Ranking nanobody variants against a PTS EIIB protein

The target is a PTS EIIB type-3 domain-containing protein from Faecalibaculum.

Target sequence: MRRQTAGFDREQSRRNAGCIHKDLAALHLDNVCISRKPGQEGMDICTDRYKAMISFHDDIIELYIEERLTGALVYYLHFETYDYEESMNNLRSFFDVLLERKPVPGTECTAAEGMRILICCTSGITSSMYAQILQEKLEPAGVQVDARSYMMLEPADDQYDLILLAPQIRYALPDLQAQYGSDKVHMISAMDFATGSWSGLPLVS

Starting nanobody, numbered sequentially rather than by an antibody scheme: QLQLVESGGGLVQAGGSMRLSCAASRNFIALKMGWHRQAPGKQRELVAKIIGGTTDYADSVKGRFTISRDNTKNTVYLQMNSLKVEDTAVYYCAAFSRAEGRLYWGQGTQVTVSS

Co-folded model of the target and the binder:
Amino acid sequence: MRRQTAGFDREQSRRNAGCIHKDLAALHLDNVCISRKPGQEGMDICTDRYKAMISFHDDIIELYIEERLTGALVYYLHFETYDYEESMNNLRSFFDVLLERKPVPGTECTAAEGMRILICCTSGITSSMYAQILQEKLEPAGVQVDARSYMMLEPADDQYDLILLAPQIRYALPDLQAQYGSDKVHMISAMDFATGSWSGLPLVS
Amino acid sequence: QLQLVESGGGLVQAGGSMRLSCAASRNFIALKMGWHRQAPGKQRELVAKIIGGTTDYADSVKGRFTISRDNTKNTVYLQMNSLKVEDTAVYYCAAFSRAEGRLYWGQGTQVTVSS
């Protein structure tokens, strides 16, 4: 209840999604094929390298990018549009990859041996998928990666060396930093979360 | 090593229905999963895919086939209704592992639609 009344208004979220949809409908990009199907909320976007989709489901935006040659899923993000500026930052990260303005971040890293990492989001599904990617990359170093809804955090979770927040819960950062320590609690950027990367995280030494 | 195992194929009469299942050999969560098929003498083609909450279908099956998944069982399904003889093919399950950056394929299951 407090989450929905703490500055999050479903009607404002829907207005934000409507504004974003209108801006995207007016979008013109050189050397890019955009398809807007009748009765479909969103668009398909193709470049030489990528096939991408922007989809609207009420006040939720879903974004993905596939590499056309391999079928690889290189970007995935879904989010509610309660915060207009964060929504635009998410879209910026999507277009940065799609239009090759920025490379997909690398996934090389060496974490401290035996480190324990907790990934938090509003739901466990996408944070579990991010945790799985990170766990498999860091398993040779004995790193343990868990995923949990931020609403299920317990005092015992201060046992983790890092608590990493998905972009969708950025609003929780100050309170969680106060509770667990600012050295422990960090945001995962929209780019890193969406691409399964960690270029902006304190994992490389 | 991850293995995908298809089941549910076989012989069915035109106009009939069939449900294919694909299960992973270990606990495995994939955002992108799908079904492809290969008819004799033809190239393998995408039939249906699911990425997150979004599904997509080949034009030839749209409205007749439905892809779905059960994340609790790491299983993806293909419900095939109003089957036609031209749907006869080997059907392959696919899943993309973002951690390994590679696409996994099942062994295939034969679907034969008789007139």

All structures and outcomes here come from computation, and none has been measured in an experiment.

Problem: What does A30L/G52K/R98I do to the starting design?

Solution: It ranks far worse, with no reliable binding pose. The binder's Ala30 and Gly52 only graze the target, whereas Arg98 in CDR3 rests against target Leu73 and Ile133 and hydrogen-bonds to the backbone of Ala194 and Thr195. Isoleucine's side chain cannot form such bonds, though any of these mutations could be responsible.

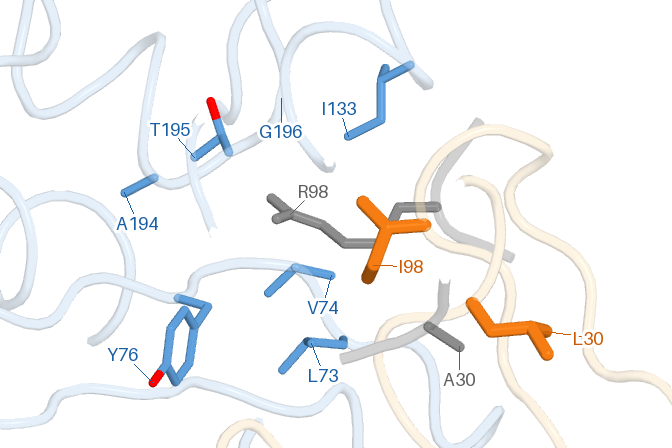
R98I and A30L overlaid on the earlier pose near target Leu73, Ile133 and Thr195, with old side chains gray, new ones orange and target residues blue. The close-ups each come from a single predicted structure, whose polar contacts are dashed; a bond that most other predictions lack is treated as absent in the text.

Problem: How does K49I/I51V/R98V fare?

Solution: It comes out far behind in the prediction and cannot be placed with confidence. In CDR2, Lys49 originally forms a salt bridge with target Glu66, and Ile51 sits against target Tyr64, Glu66, Leu73 and Tyr76. Lost charge, reduced packing and the missing arginine may all contribute.

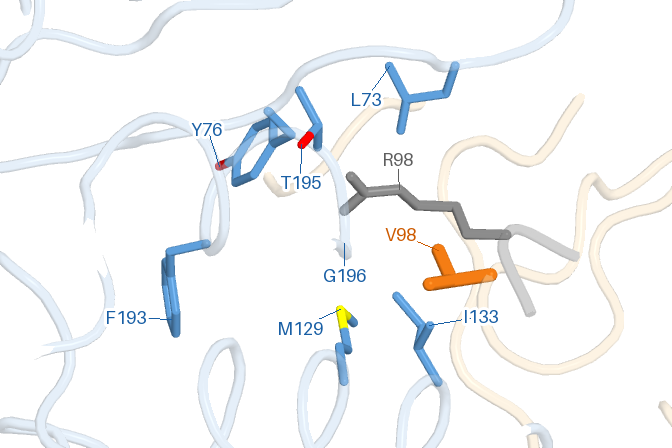
R98V overlaid on the earlier pose near target Leu73, Ile133 and Thr195.

Problem: What happens with A99F?

Solution: The design is far inferior by the score, and its pose is uncertain. The binder's Ala99 lies against Ile133 and Glu136 of a target helix, with a backbone hydrogen bond to target Lys137. There is probably too little room for a phenyl ring.

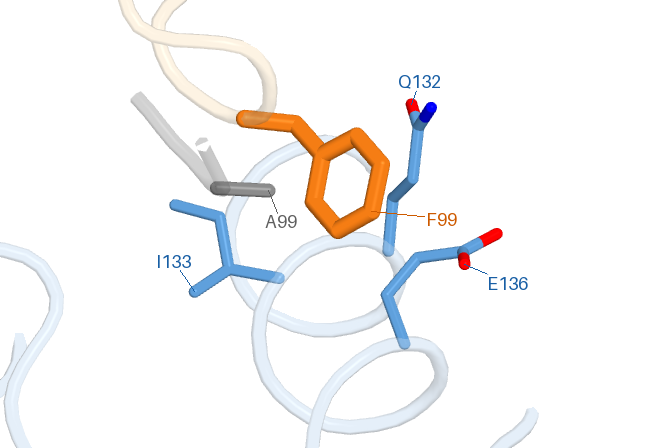
A99F beside target Gln132, Ile133 and Glu136.

Problem: How does R98K compare?

Solution: It ranks far worse, and no convincing complex emerges. Lysine keeps the positive charge, so charge alone seems insufficient in this setting. Arginine's longer reach and branched tip may better suit the target backbone at Ala194 and Thr195.

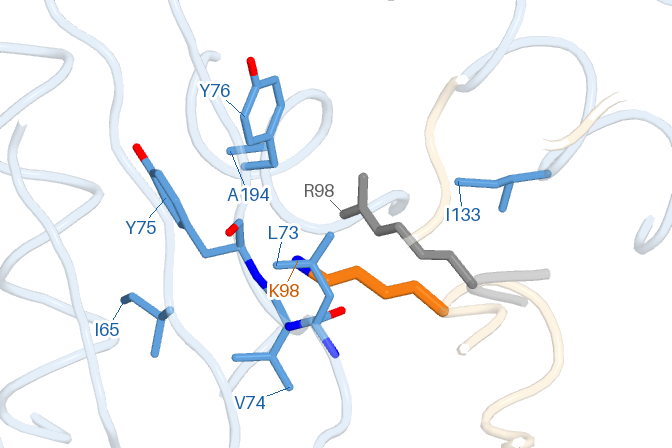
R98K overlaid on the earlier pose near target Leu73, Ile133 and Ala194.

Problem: What follows from K32W in CDR1?

Solution: This design comes out behind. Lys32 forms a salt bridge with target Glu66, bonds to the backbone of target Gly71 and touches Leu73 in the same loop. Tryptophan offers only a hydrogen bond to Glu66, suggesting that this acidic spot prefers a positive partner. The binder's Arg26 also loses its salt bridge to target Glu136.

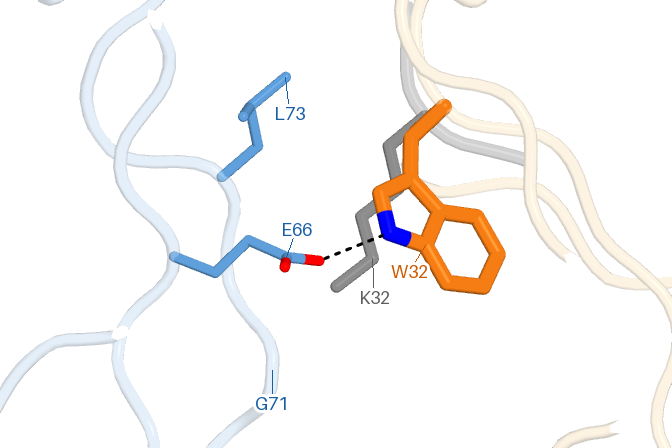
K32W beside target Glu66, Gly71 and Leu73.

Problem: Where does R98L rank?

Solution: It falls far behind, without a dependable pose. Leucine could in principle suit the hydrophobic target residues Leu73 and Ile133, but its side chain cannot replace arginine's hydrogen bonds, which may matter in the starting design.

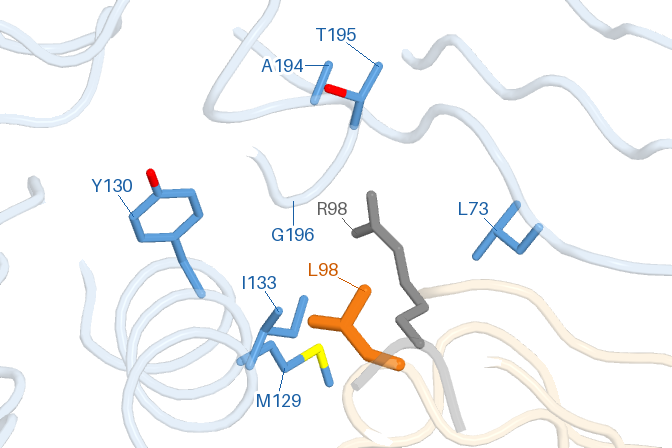
R98L overlaid on the earlier pose near target Leu73, Met129 and Ile133.

Problem: What does G52A change in CDR2?

Solution: It ranks about the same and is not kept. Glycine hardly reaches target Glu62 and Tyr76, while alanine's methyl group rests on Tyr76. Binder Ile29 and Arg98 gain contact with target Ser128 and Met129, respectively, but binder Gly53 loses its backbone hydrogen bond to Glu62. The gains and loss may cancel.

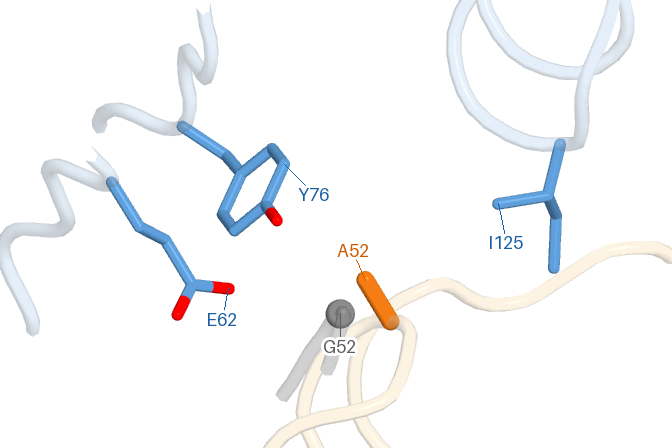
G52A beside target Glu62, Tyr76 and Ile125.

Problem: How does L103W in CDR3 fare?

Solution: It comes out ahead in the prediction and becomes the working design. Leu103 has no consistent contact, whereas tryptophan hydrogen-bonds to the backbone of target Thr70 and lies against neighbouring Gly71. A broad ring with a hydrogen-bond donor plausibly suits this loop, where glycine leaves the backbone accessible. The gain comes despite binder Arg26 losing its salt bridge to target Glu136.

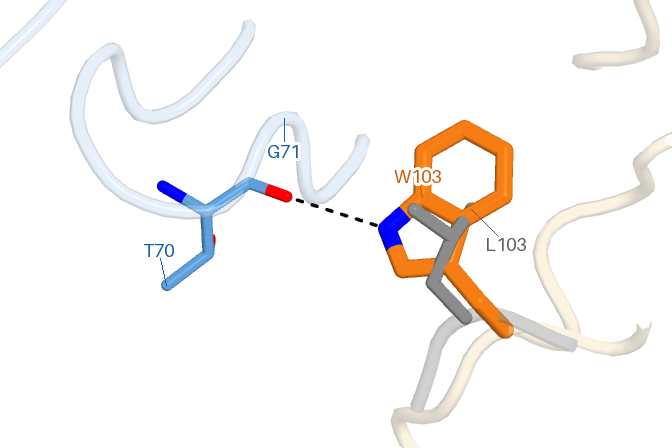
L103W beside target Thr70 and Gly71.

Problem: What does G52F do to the working design?

Solution: The two are about level by the score, so Gly52 stays. Phenylalanine extends to target Tyr76, His78, Ile125 and Thr126, but hydrogen bonds disappear between binder Gly53 and target Glu62, and between binder Arg98 and target Thr195. As with alanine, packing seems to be traded for polar contact.

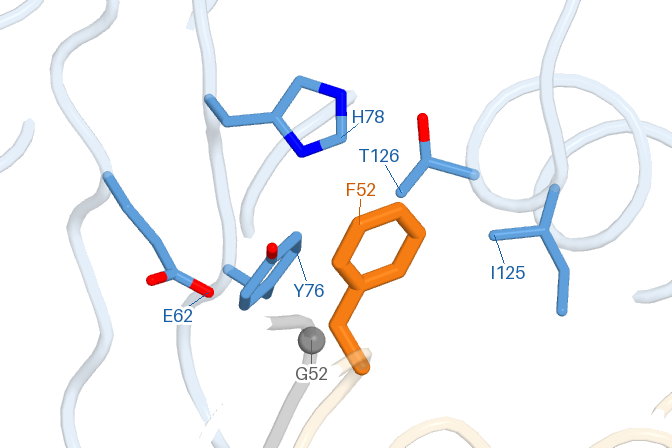
G52F among target Tyr76, His78, Ile125 and Thr126.

Problem: What about I29L/R98Y/A99R?

Solution: It is far inferior by the score, with no trustworthy placement. The mutations reshape binder Ile29, which touches target Met129, and replace the CDR3 pair lying against target Ile133. Crowding at position 99 would fit the A99F result, but the effects cannot be separated.

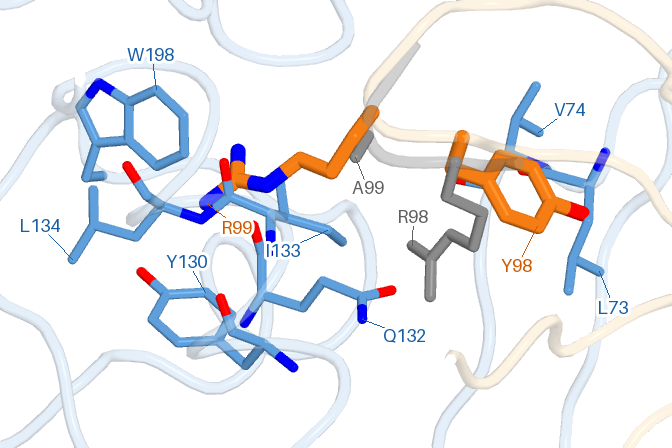
R98Y and A99R overlaid on the earlier pose near target Leu73, Gln132 and Ile133.

Problem: How does I29V/G53L/R98L compare?

Solution: It ranks worse. Val29 adds contact with target Ile125, and Leu53 with target His57 and His78. Leu98 nestles among target Leu73, Met129 and Ile133 but lacks arginine's bonds to the backbone. Binder Trp103 also loses its bond to target Thr70, while binder Thr54 and Ala99 part from target Tyr64 and Glu136, respectively. The extra hydrophobic contact apparently fails to repay these losses.

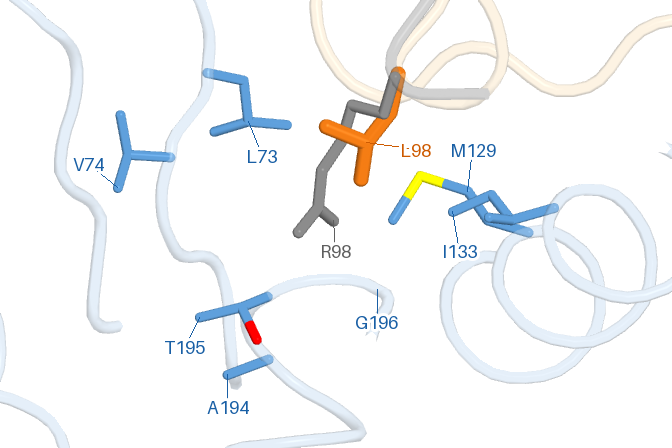
R98L among target Leu73, Met129, Ile133 and Thr195.

Problem: What results from G53R/R98L/A99Y?

Solution: The design comes out far behind, and its binding arrangement is unresolved. It removes Arg98 and puts a ring at position 99, both of which have fared badly alone. The effect of replacing Gly53, whose backbone bonds to target Glu62, remains unclear.

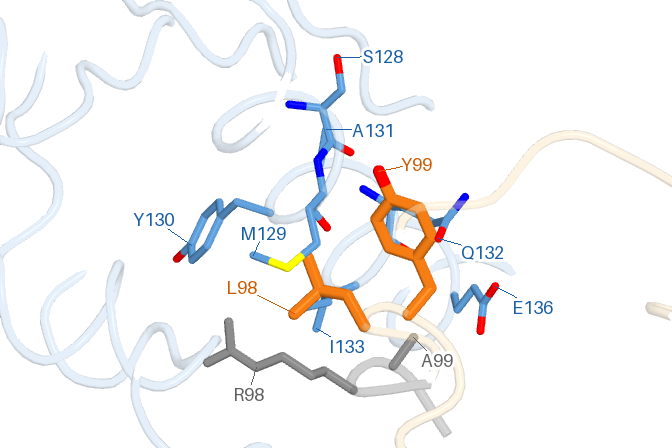
R98L and A99Y overlaid on the earlier pose near target Met129, Ile133 and Glu136.

Problem: Where does N27P/L31F/G52Y rank?

Solution: It ranks far worse and yields no reliable pose. Binder Asn27 and Gly52 only brush the target, while Leu31 sits among target Leu73, Tyr76 and Met129. Proline may constrain CDR1, or the new aromatic rings may compete for space near Tyr76, but neither explanation is established.

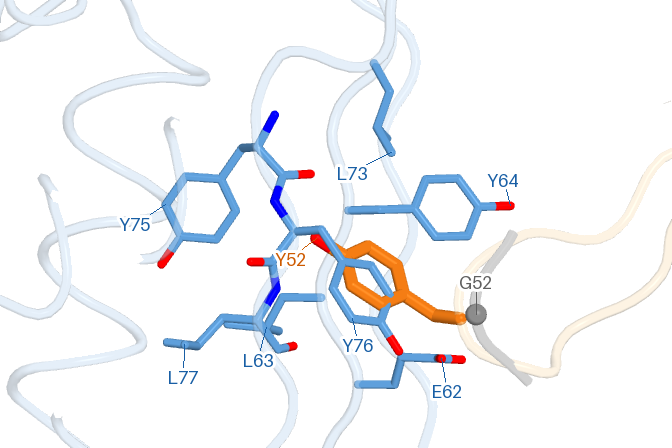
G52Y overlaid on the earlier pose near target Glu62, Tyr64 and Tyr76.

Problem: What happens with R98K/E100Q/G101N in CDR3?

Solution: It is superior by the score, and all three mutations join the working design. Gln100 hydrogen-bonds to target Glu136, where Glu100 had brought negative charges together. Lys98 touches target Ile133 and Thr195 and bonds to the latter's backbone, while position 101 still makes no consistent contact. Relief of repulsion is a plausible cause, though it is not isolated. R98K alone ranked far worse in the starting design, so its effect appears to depend on context.

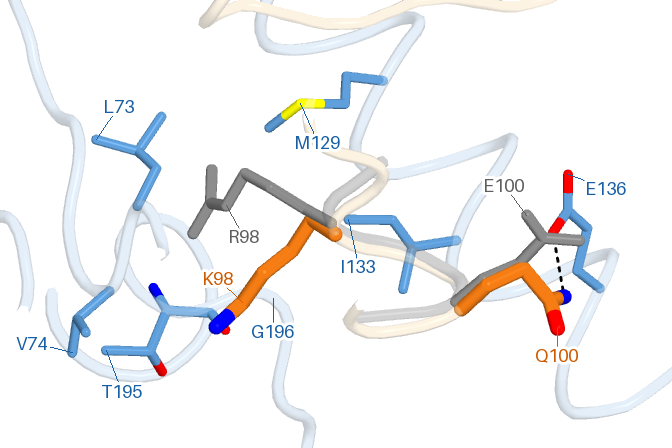
R98K and E100Q near target Ile133, Glu136 and Thr195.

Problem: What does L31Y do in CDR1?

Solution: It comes out ahead and is carried forward. Leu31 contacts target Leu73, Tyr76, Thr126 and Met129, but tyrosine instead lies against target Glu136 and hydrogen-bonds to it. The loop seems to resettle: binder Ala30 gains contact with target Met129 and Gln132, including a backbone hydrogen bond to Gln132. These gains may outweigh binder Ile29 leaving target Ile125 and Met129, and binder Lys32 leaving target Leu73.

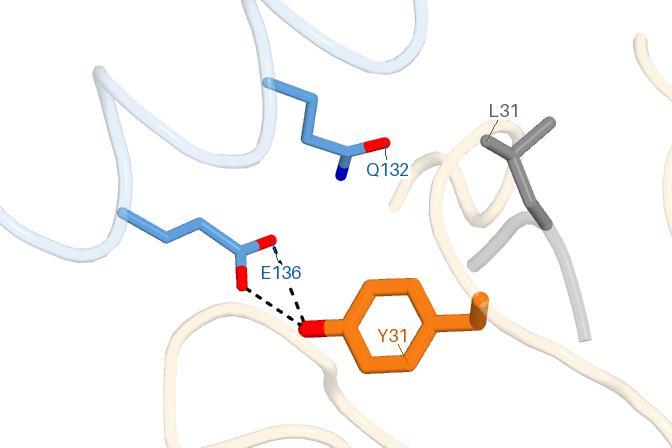
L31Y near target Gln132 and Glu136, with the old binder overlaid on the new pose.

Problem: How does W103Y compare?

Solution: It is roughly level in the prediction, and Trp103 stays. Tyrosine keeps the bond to the backbone of target Thr70 and exchanges packing against Gly71 for a bond to its backbone. Either aromatic donor seems to suit this loop.

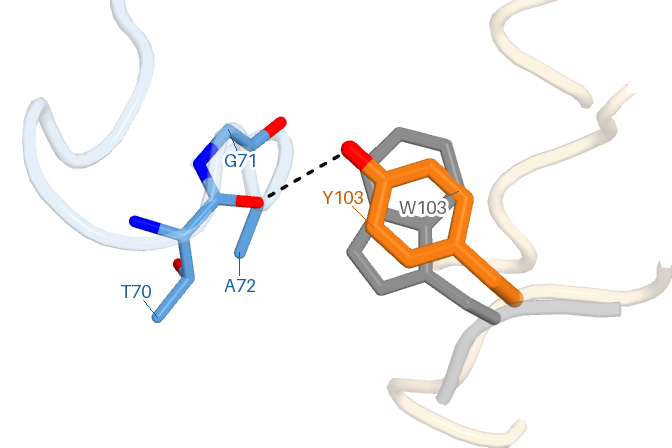
W103Y beside target Thr70, Gly71 and Ala72.

Problem: What follows from F96H in CDR3?

Solution: It ranks about the same, so Phe96 remains. Both rings rest on target Ala72 and Leu73. Histidine adds a hydrogen bond to the Leu73 backbone, perhaps offset by the cost of removing a polar ring from water.

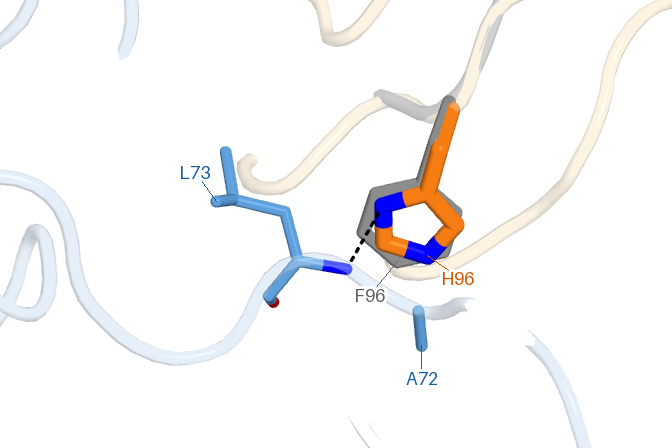
F96H beside target Ala72 and Leu73.

The best design overall carries L31Y/R98K/E100Q/G101N/L103W. It ranks far better than the start, and its interface is predicted with confidence.

Final sequence: QLQLVESGGGLVQAGGSMRLSCAASRNFIAYKMGWHRQAPGKQRELVAKIIGGTTDYADSVKGRFTISRDNTKNTVYLQMNSLKVEDTAVYYCAAFSKAQNRWYWGQGTQVTVSS

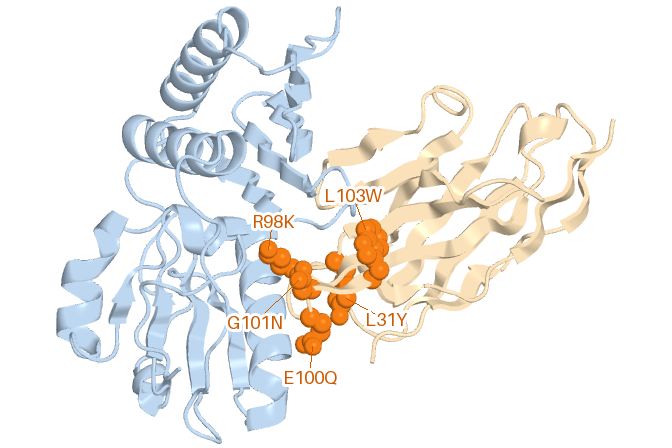
The final complex, with the target pale blue, the binder pale orange and side chains that differ from the start as orange spheres.

For this target, the predictions favor a binder that pairs hydrophobic packing with well-placed polar groups. Binder Lys32 and Lys49 supply positive charge to target Glu66, while binder Ile51 and a ring at 96 cover target Leu73. An aromatic hydrogen-bond donor at 103 suits the target's Thr70–Gly71 loop. Along the target helix bearing Gln132, Ile133 and Glu136, the favored combination is tyrosine at 31, a small alanine at 99 and a neutral amide at 100. Position 98 does best with a long, positive side chain that bonds to target backbone: arginine, or lysine alongside the other CDR3 mutations, which in the final complex bonds to Leu73.

The predictions argue against bulk at 99, hydrophobic replacements at 98 and trading Lys32 for tryptophan. They give no reward for extra packing at 52 when existing hydrogen bonds are lost along the way.